Design review of a nanobody against a putative pre-16S rRNA nuclease

The target is a putative pre-16S rRNA nuclease from Flavobacteriales, or possibly one domain of it.

Target sequence: MSKILAIDFGLKRTGLALSDEGQLFAFGLKTIDSKTLMDELKVLVMKEKIVEIVIGEPKRLDASDSHITQNVRLLKEAVQKNFPEVTVNLLDERFTSKMASAVIAQSGLKKKSREQKGLIDTVSAAIILQDYLQTRIK

Starting nanobody, numbered sequentially along the chain: EVQLVESGGGQVETGGSLRLSCQASGSLLGLMAVAWFRQRPGKEREFVATIFILWGTTTYGSSVKGRFTISRDNAKSTVYLQMNSLKPEDTAVYYCYAKLVFGPSWGQGTQVTVSS

The predicted pose of the binder on its target:
Amino acid sequence: MSKILAIDFGLKRTGLALSDEGQLFAFGLKTIDSKTLMDELKVLVMKEKIVEIVIGEPKRLDASDSHITQNVRLLKEAVQKNFPEVTVNLLDERFTSKMASAVIAQSGLKKKSREQKGLIDTVSAAIILQDYLQTRIK
Amino acid sequence: EVQLVESGGGQVETGGSLRLSCQASGSLLGLMAVAWFRQRPGKEREFVATIFILWGTTTYGSSVKGRFTISRDNAKSTVYLQMNSLKPEDTAVYYCYAKLVFGPSWGQGTQVTVSS
């Protein structure tokens, strides 16, 4: 059917995850340099038949905006402009980094893989997306 | 890498029940999901049921909803598929599937045969 892409946006690195066509499972895709994000999206939206993009919105524990929150909102606007047929949503991700670290620690991934900084970003994107998919499973 | 070992397959009469087990080599808490798929004779592998470990939620394929129940025992690192009201069309090799972040691990499969 159609796929959902999740973006865990950071100022330097961005984690990506992609659903299956049935929107049941979320898979970590990769971590990229944030400067290349729009170019990557142009390829991914067409290749993977993406109909929805969800962007994690990092908020502080006290719910105040951070510097990255404004960048995420600007990203949403840019994606909507460049891909007008794609639905774009923001999701609260305040606790997904803790879940990502726990998943990595429990997963049996090789030590070398766990030490890569991009791994946490990719796992976080997968958890963001799987969490979003859970709101749609009945 | 996680290893999955299925057990509990066998032959059962129509209307009968069977419980499959899938034991994972590591903690279930390191998995995003554990699922069952099946391959019926002459057919493609098809989704049966899944449990999403971190969320505790379950989802079922339409052909088994209401008859099959997926559950887990974290202490034993085991996921179960309780199959009730079995029909001949449930005859298949049943595969355990563990969803990791990047890709799956598959078990070797266990045969279920439902006789008339």

All structures and binding effects here are computed rather than measured, and they may be mistaken.

The first step is T57K in the nanobody's CDR2, and predicted binding is unchanged. T57 forms a hydrogen bond with target Q134, whereas the lysine lies against that residue and bonds to its backbone. One way of holding Q134 seems about as good as the other, so the starting design remains the parent, the best design so far on which each replacement is made.

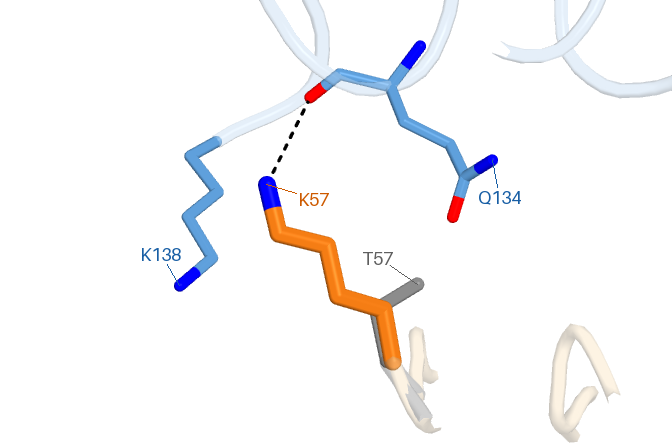
T57K beside target Q134 and K138, with the old side chain in gray, the new one in orange and target residues in blue. Only one of the repeated predictions is pictured each time, with dashes for its possible hydrogen bonds; the text goes by what most predictions agree on, which may be fewer bonds.

M32W, in CDR1, is predicted to be damaging. Tryptophan meets the same target helix residues as methionine, A126, I127 and Q130, but the surrounding interface shifts. Binder S27 loses its hydrogen bond to target Q106, binder A33 leaves target F25, and binder F102 trades target G28 for L109. The bulky, rigid ring probably displaces its neighbours in a space that suits a slimmer side chain. M32 stays.

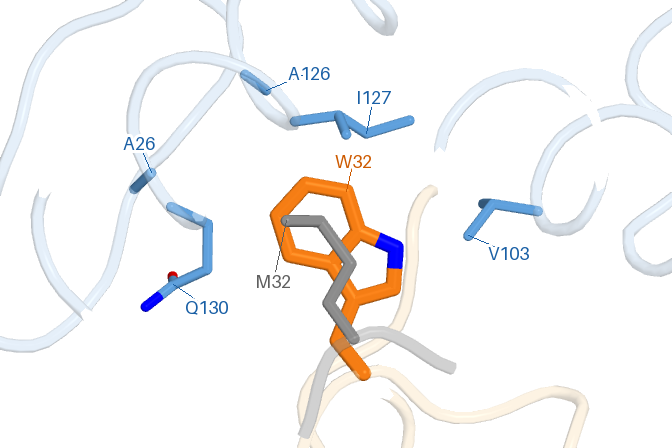
M32W with target A26, V103, A126, I127 and Q130.

With P104E in CDR3, predicted affinity increases. The proline has no consistent contact with the target, and the glutamate only grazes target F27, so direct contacts do not explain the gain. Over in CDR2, binder L54 and W55 both come to rest against target I127. Removing proline's constraint on the backbone may let the nanobody settle differently on the target helix. P104E is carried forward in the new parent.

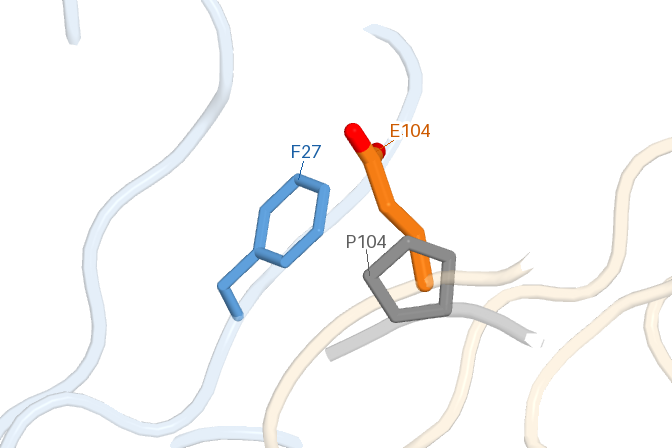
P104E near target F27.

Computed binding goes down with the next replacement, A35S in CDR1. Both alanine and serine make only marginal contact with target F25. Elsewhere, binder M32 loses target A126 and binder L54 loses target I127, although binder F102 gains target V123. A hydroxyl may be poorly suited to this nonpolar setting, where it gains no hydrogen bond to the target. The parent keeps A35.

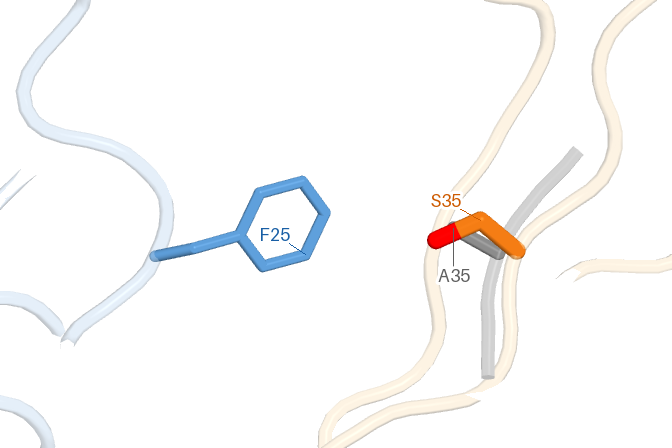
A35S next to target F25.

W55Y in CDR2 is predicted to be tolerated. The tryptophan spreads across target I127, Q130, D131 and Q134 and hydrogen-bonds to D131, while the smaller tyrosine merely rests against D131. Nearby, binder F52 moves from target F25 to D131, binder A35 takes up contact with F25, and binder T57 bonds to target Q134 through its own backbone instead of its side chain. These adjustments may offset the loss, but they bring no net benefit and W55 is retained.

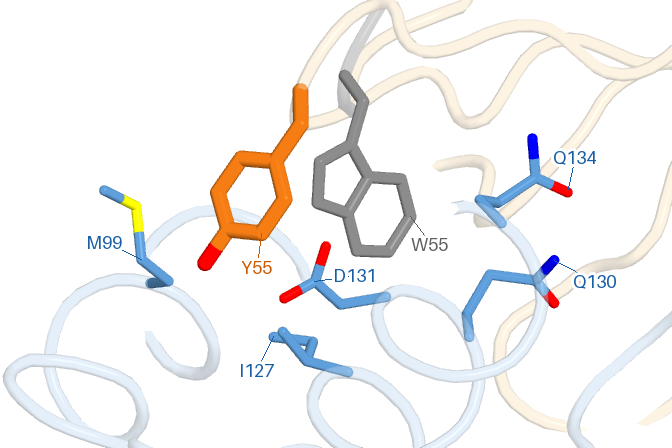
W55Y with target M99, I127, Q130, D131 and Q134.

Predicted binding is greatly reduced by A33Y in CDR1. Tyrosine contacts target F25 just as alanine does, but binder Y97 loses its hold on that ring. Binder L54 also parts from target I127, and binder T59 shifts from target I137 to L24. New contacts from binder V101 and F102 to target V103 and V123, respectively, do not make up for this. The likely cause is crowding, with a large ring forced into a place beside F25 that a methyl group already serves. The replacement is dropped.

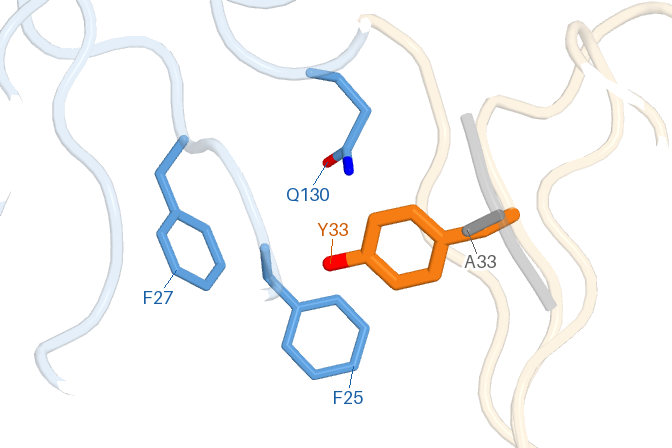
A33Y among target F25, F27 and Q130.

The step to T59E in CDR2 leaves computed binding about level. Threonine's contact with target I137 disappears, and the glutamate only brushes target L24. That suggests the I137 contact contributes little and that this position can accommodate a charge. T59 remains in the parent.

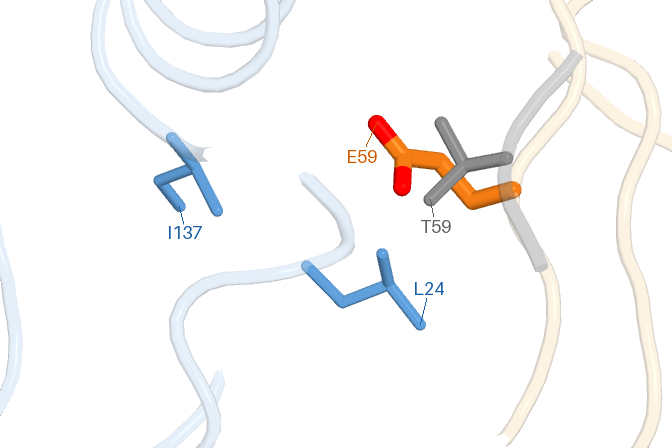
T59E with target L24 and I137.

M32I in CDR1 is neither superior nor inferior by the score. Methionine reaches target A126, I127 and Q130, while the shorter, branched isoleucine keeps only Q130. Binder L54 loses target V103 and I127, and binder F52 exchanges target F25 for D131. In return, binder A35 meets F25 and the backbone of binder T57 bonds to target Q134. Taken with the tryptophan result, this suggests that position 32 copes better with lost reach than with added bulk. The parent retains methionine.

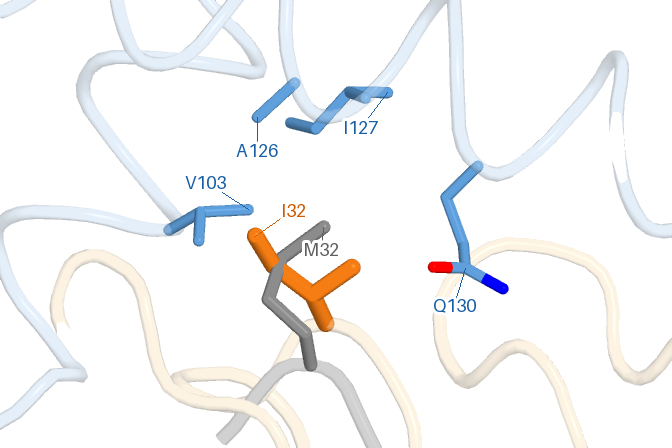
M32I beside target V103, A126, I127 and Q130.

Predicted affinity holds steady with L29S in CDR1. Leucine lies against target Q106, which serine scarcely reaches. A nonpolar contact with this polar side chain appears to be worth little, and the parent stays as it is.

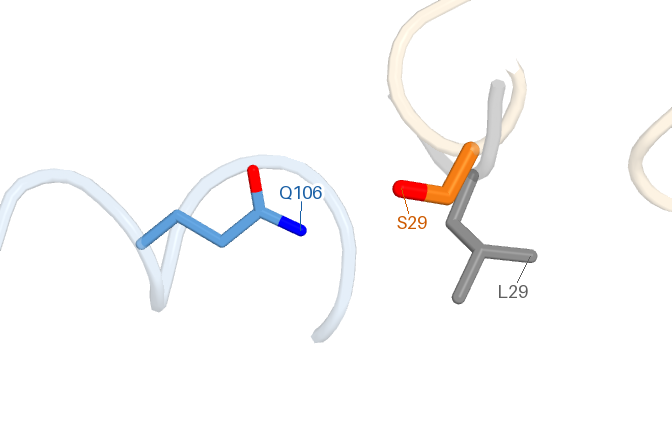
L29S near target Q106.

At the same position, L29A is predicted to be tolerated. Alanine also gives up most of leucine's contact with target Q106. Since it fares like serine, neither leucine's size nor serine's hydroxyl seems to matter much here. L29 is kept.

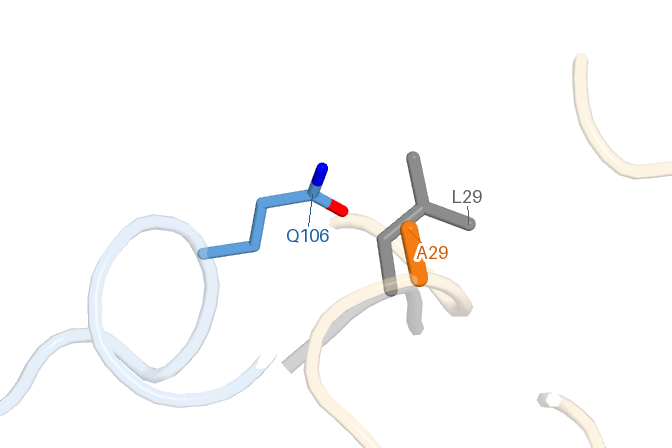
L29A near target Q106.

K99N, in CDR3, is predicted to be advantageous. Lysine lies along target F25 and F27 and donates a hydrogen bond to the backbone of A26 between them. Asparagine preserves that bond and the F27 contact while giving up F25. Meanwhile, binder A35 closes in on target F25 and binder F102 gains target V123. A short, neutral amide plausibly satisfies the target backbone without the cost of burying a charge among aromatic rings, and it may let its neighbours approach more closely. K99N joins P104E in the parent.

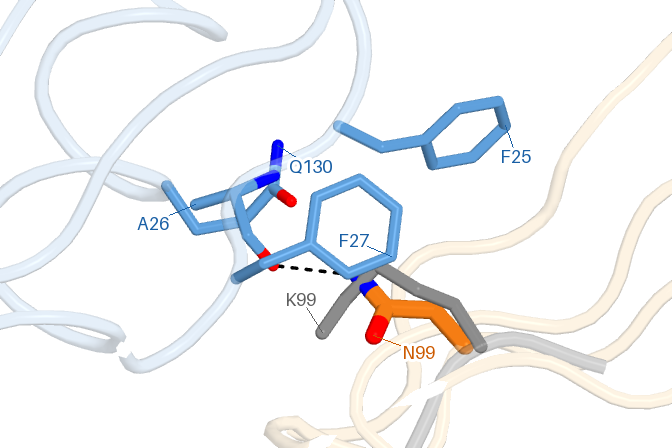
K99N with target F25, A26, F27 and Q130.

After G103S in CDR3, predicted binding is unchanged. Glycine and serine alike sit at the very edge of contact with target F27. The loop apparently has room for a small side chain but gains nothing from it, so G103 stays.

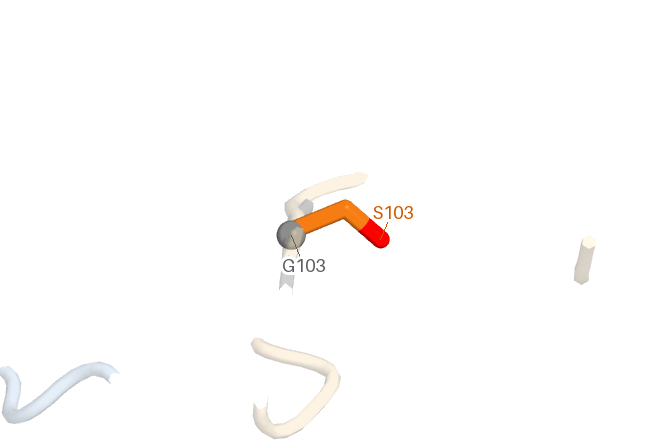
G103S, with no target residue close enough to be drawn.

L29I in CDR1 makes no appreciable difference to computed binding. Isoleucine leans on target Q106 much as leucine does. Keeping this contact and largely removing it give similar outcomes, which supports a minor role for position 29. The replacement is not adopted.

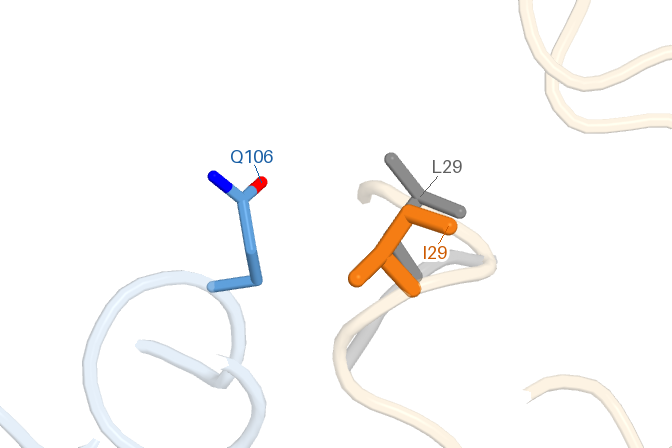
L29I beside target Q106.

For F102Y in CDR3, predicted affinity is about that of the parent. Phenylalanine nestles against target G28, L119, T122 and V123, and tyrosine keeps all of these except V123. The added hydroxyl forms no hydrogen bond with the target, so the shared aromatic ring probably does the work. F102 is retained.

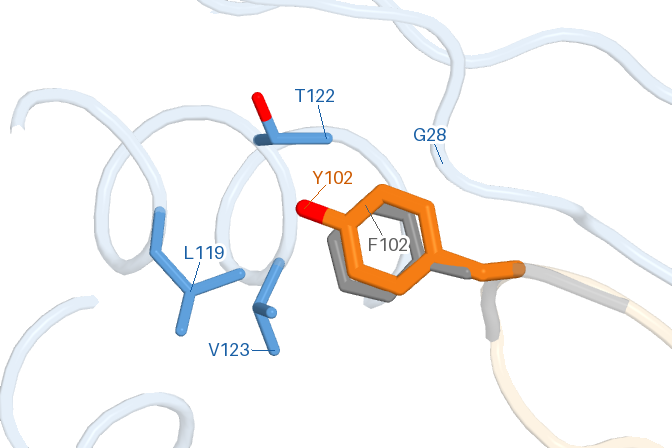
F102Y among target G28, L119, T122 and V123.

Computed binding goes up with F52Y in CDR2. Phenylalanine touches target F25, Q130, Q134 and I137. Tyrosine keeps Q130 and Q134, releases F25 and I137, and adds a hydrogen bond to the backbone of target L24. Binder N99 also loses its contact with target F27. The new bond appears to outweigh these losses, tying the ring to a target loop while it still rests on the helix. Unlike the hydroxyl tried at position 102, this one finds a partner. F52Y enters the parent alongside K99N and P104E.

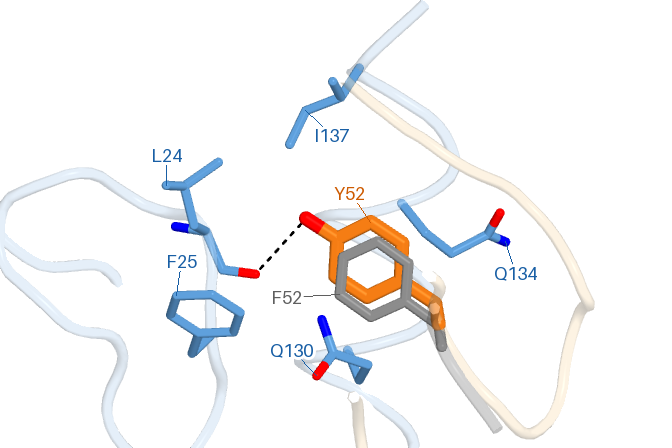
F52Y with target L24, F25, Q130, Q134 and I137.

Y97L in CDR3 leaves predicted binding unchanged. Leucine takes over tyrosine's contact with target F25, which suggests that nonpolar surface is enough here, without a ring or a hydroxyl. The parent keeps Y97.

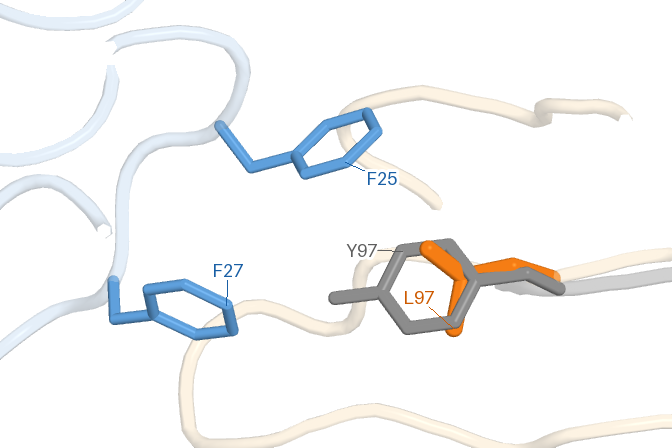
Y97L beside target F25 and F27.

The best design overall is F52Y+K99N+P104E. Its predicted binding is greatly improved over that of the starting nanobody, and its interface is modelled with confidence.

Final sequence: EVQLVESGGGQVETGGSLRLSCQASGSLLGLMAVAWFRQRPGKEREFVATIYILWGTTTYGSSVKGRFTISRDNAKSTVYLQMNSLKPEDTAVYYCYANLVFGESWGQGTQVTVSS

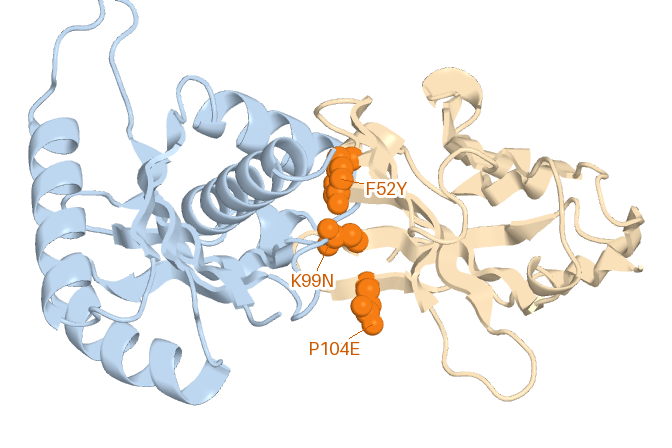
The whole final complex, with the target in pale blue, the binder in pale orange and the side chains of F52Y+K99N+P104E as orange spheres.

The predictions favor a binder that surrounds target L24 and F25 with nonpolar surface while hydrogen-bonding to the nearby backbone. In the final model, binder A33, A35, F37, T50 and Y97 gather around F25, which binder N99 now touches as well, and binder F47 covers L24. Alanine is preferred at positions 33 and 35, while 97 accepts tyrosine or leucine. The bonds to the target backbone run from binder Y52 to L24, from binder N99 to A26 and from the main chain of binder V101 to G28. This favors a hydroxyl-bearing ring at 52 and a short, neutral donor at 99.

On the target's helices, the predictions favor a medium-sized nonpolar side chain at binder position 32, facing target Q130, and accept either aromatic residue tried at 55, by target D131, and at 102, by target L119 and T122. Binder L54 adds nonpolar contact with target V103 and I127, though no step tests it. Glutamate is preferred to proline at binder position 104, probably for an indirect reason, and positions 29, 57, 59 and 103 are indifferent to the replacements tried. What the predictions advise against is tryptophan at 32, a polar serine at 35 and, above all, a large ring at 33 beside target F25.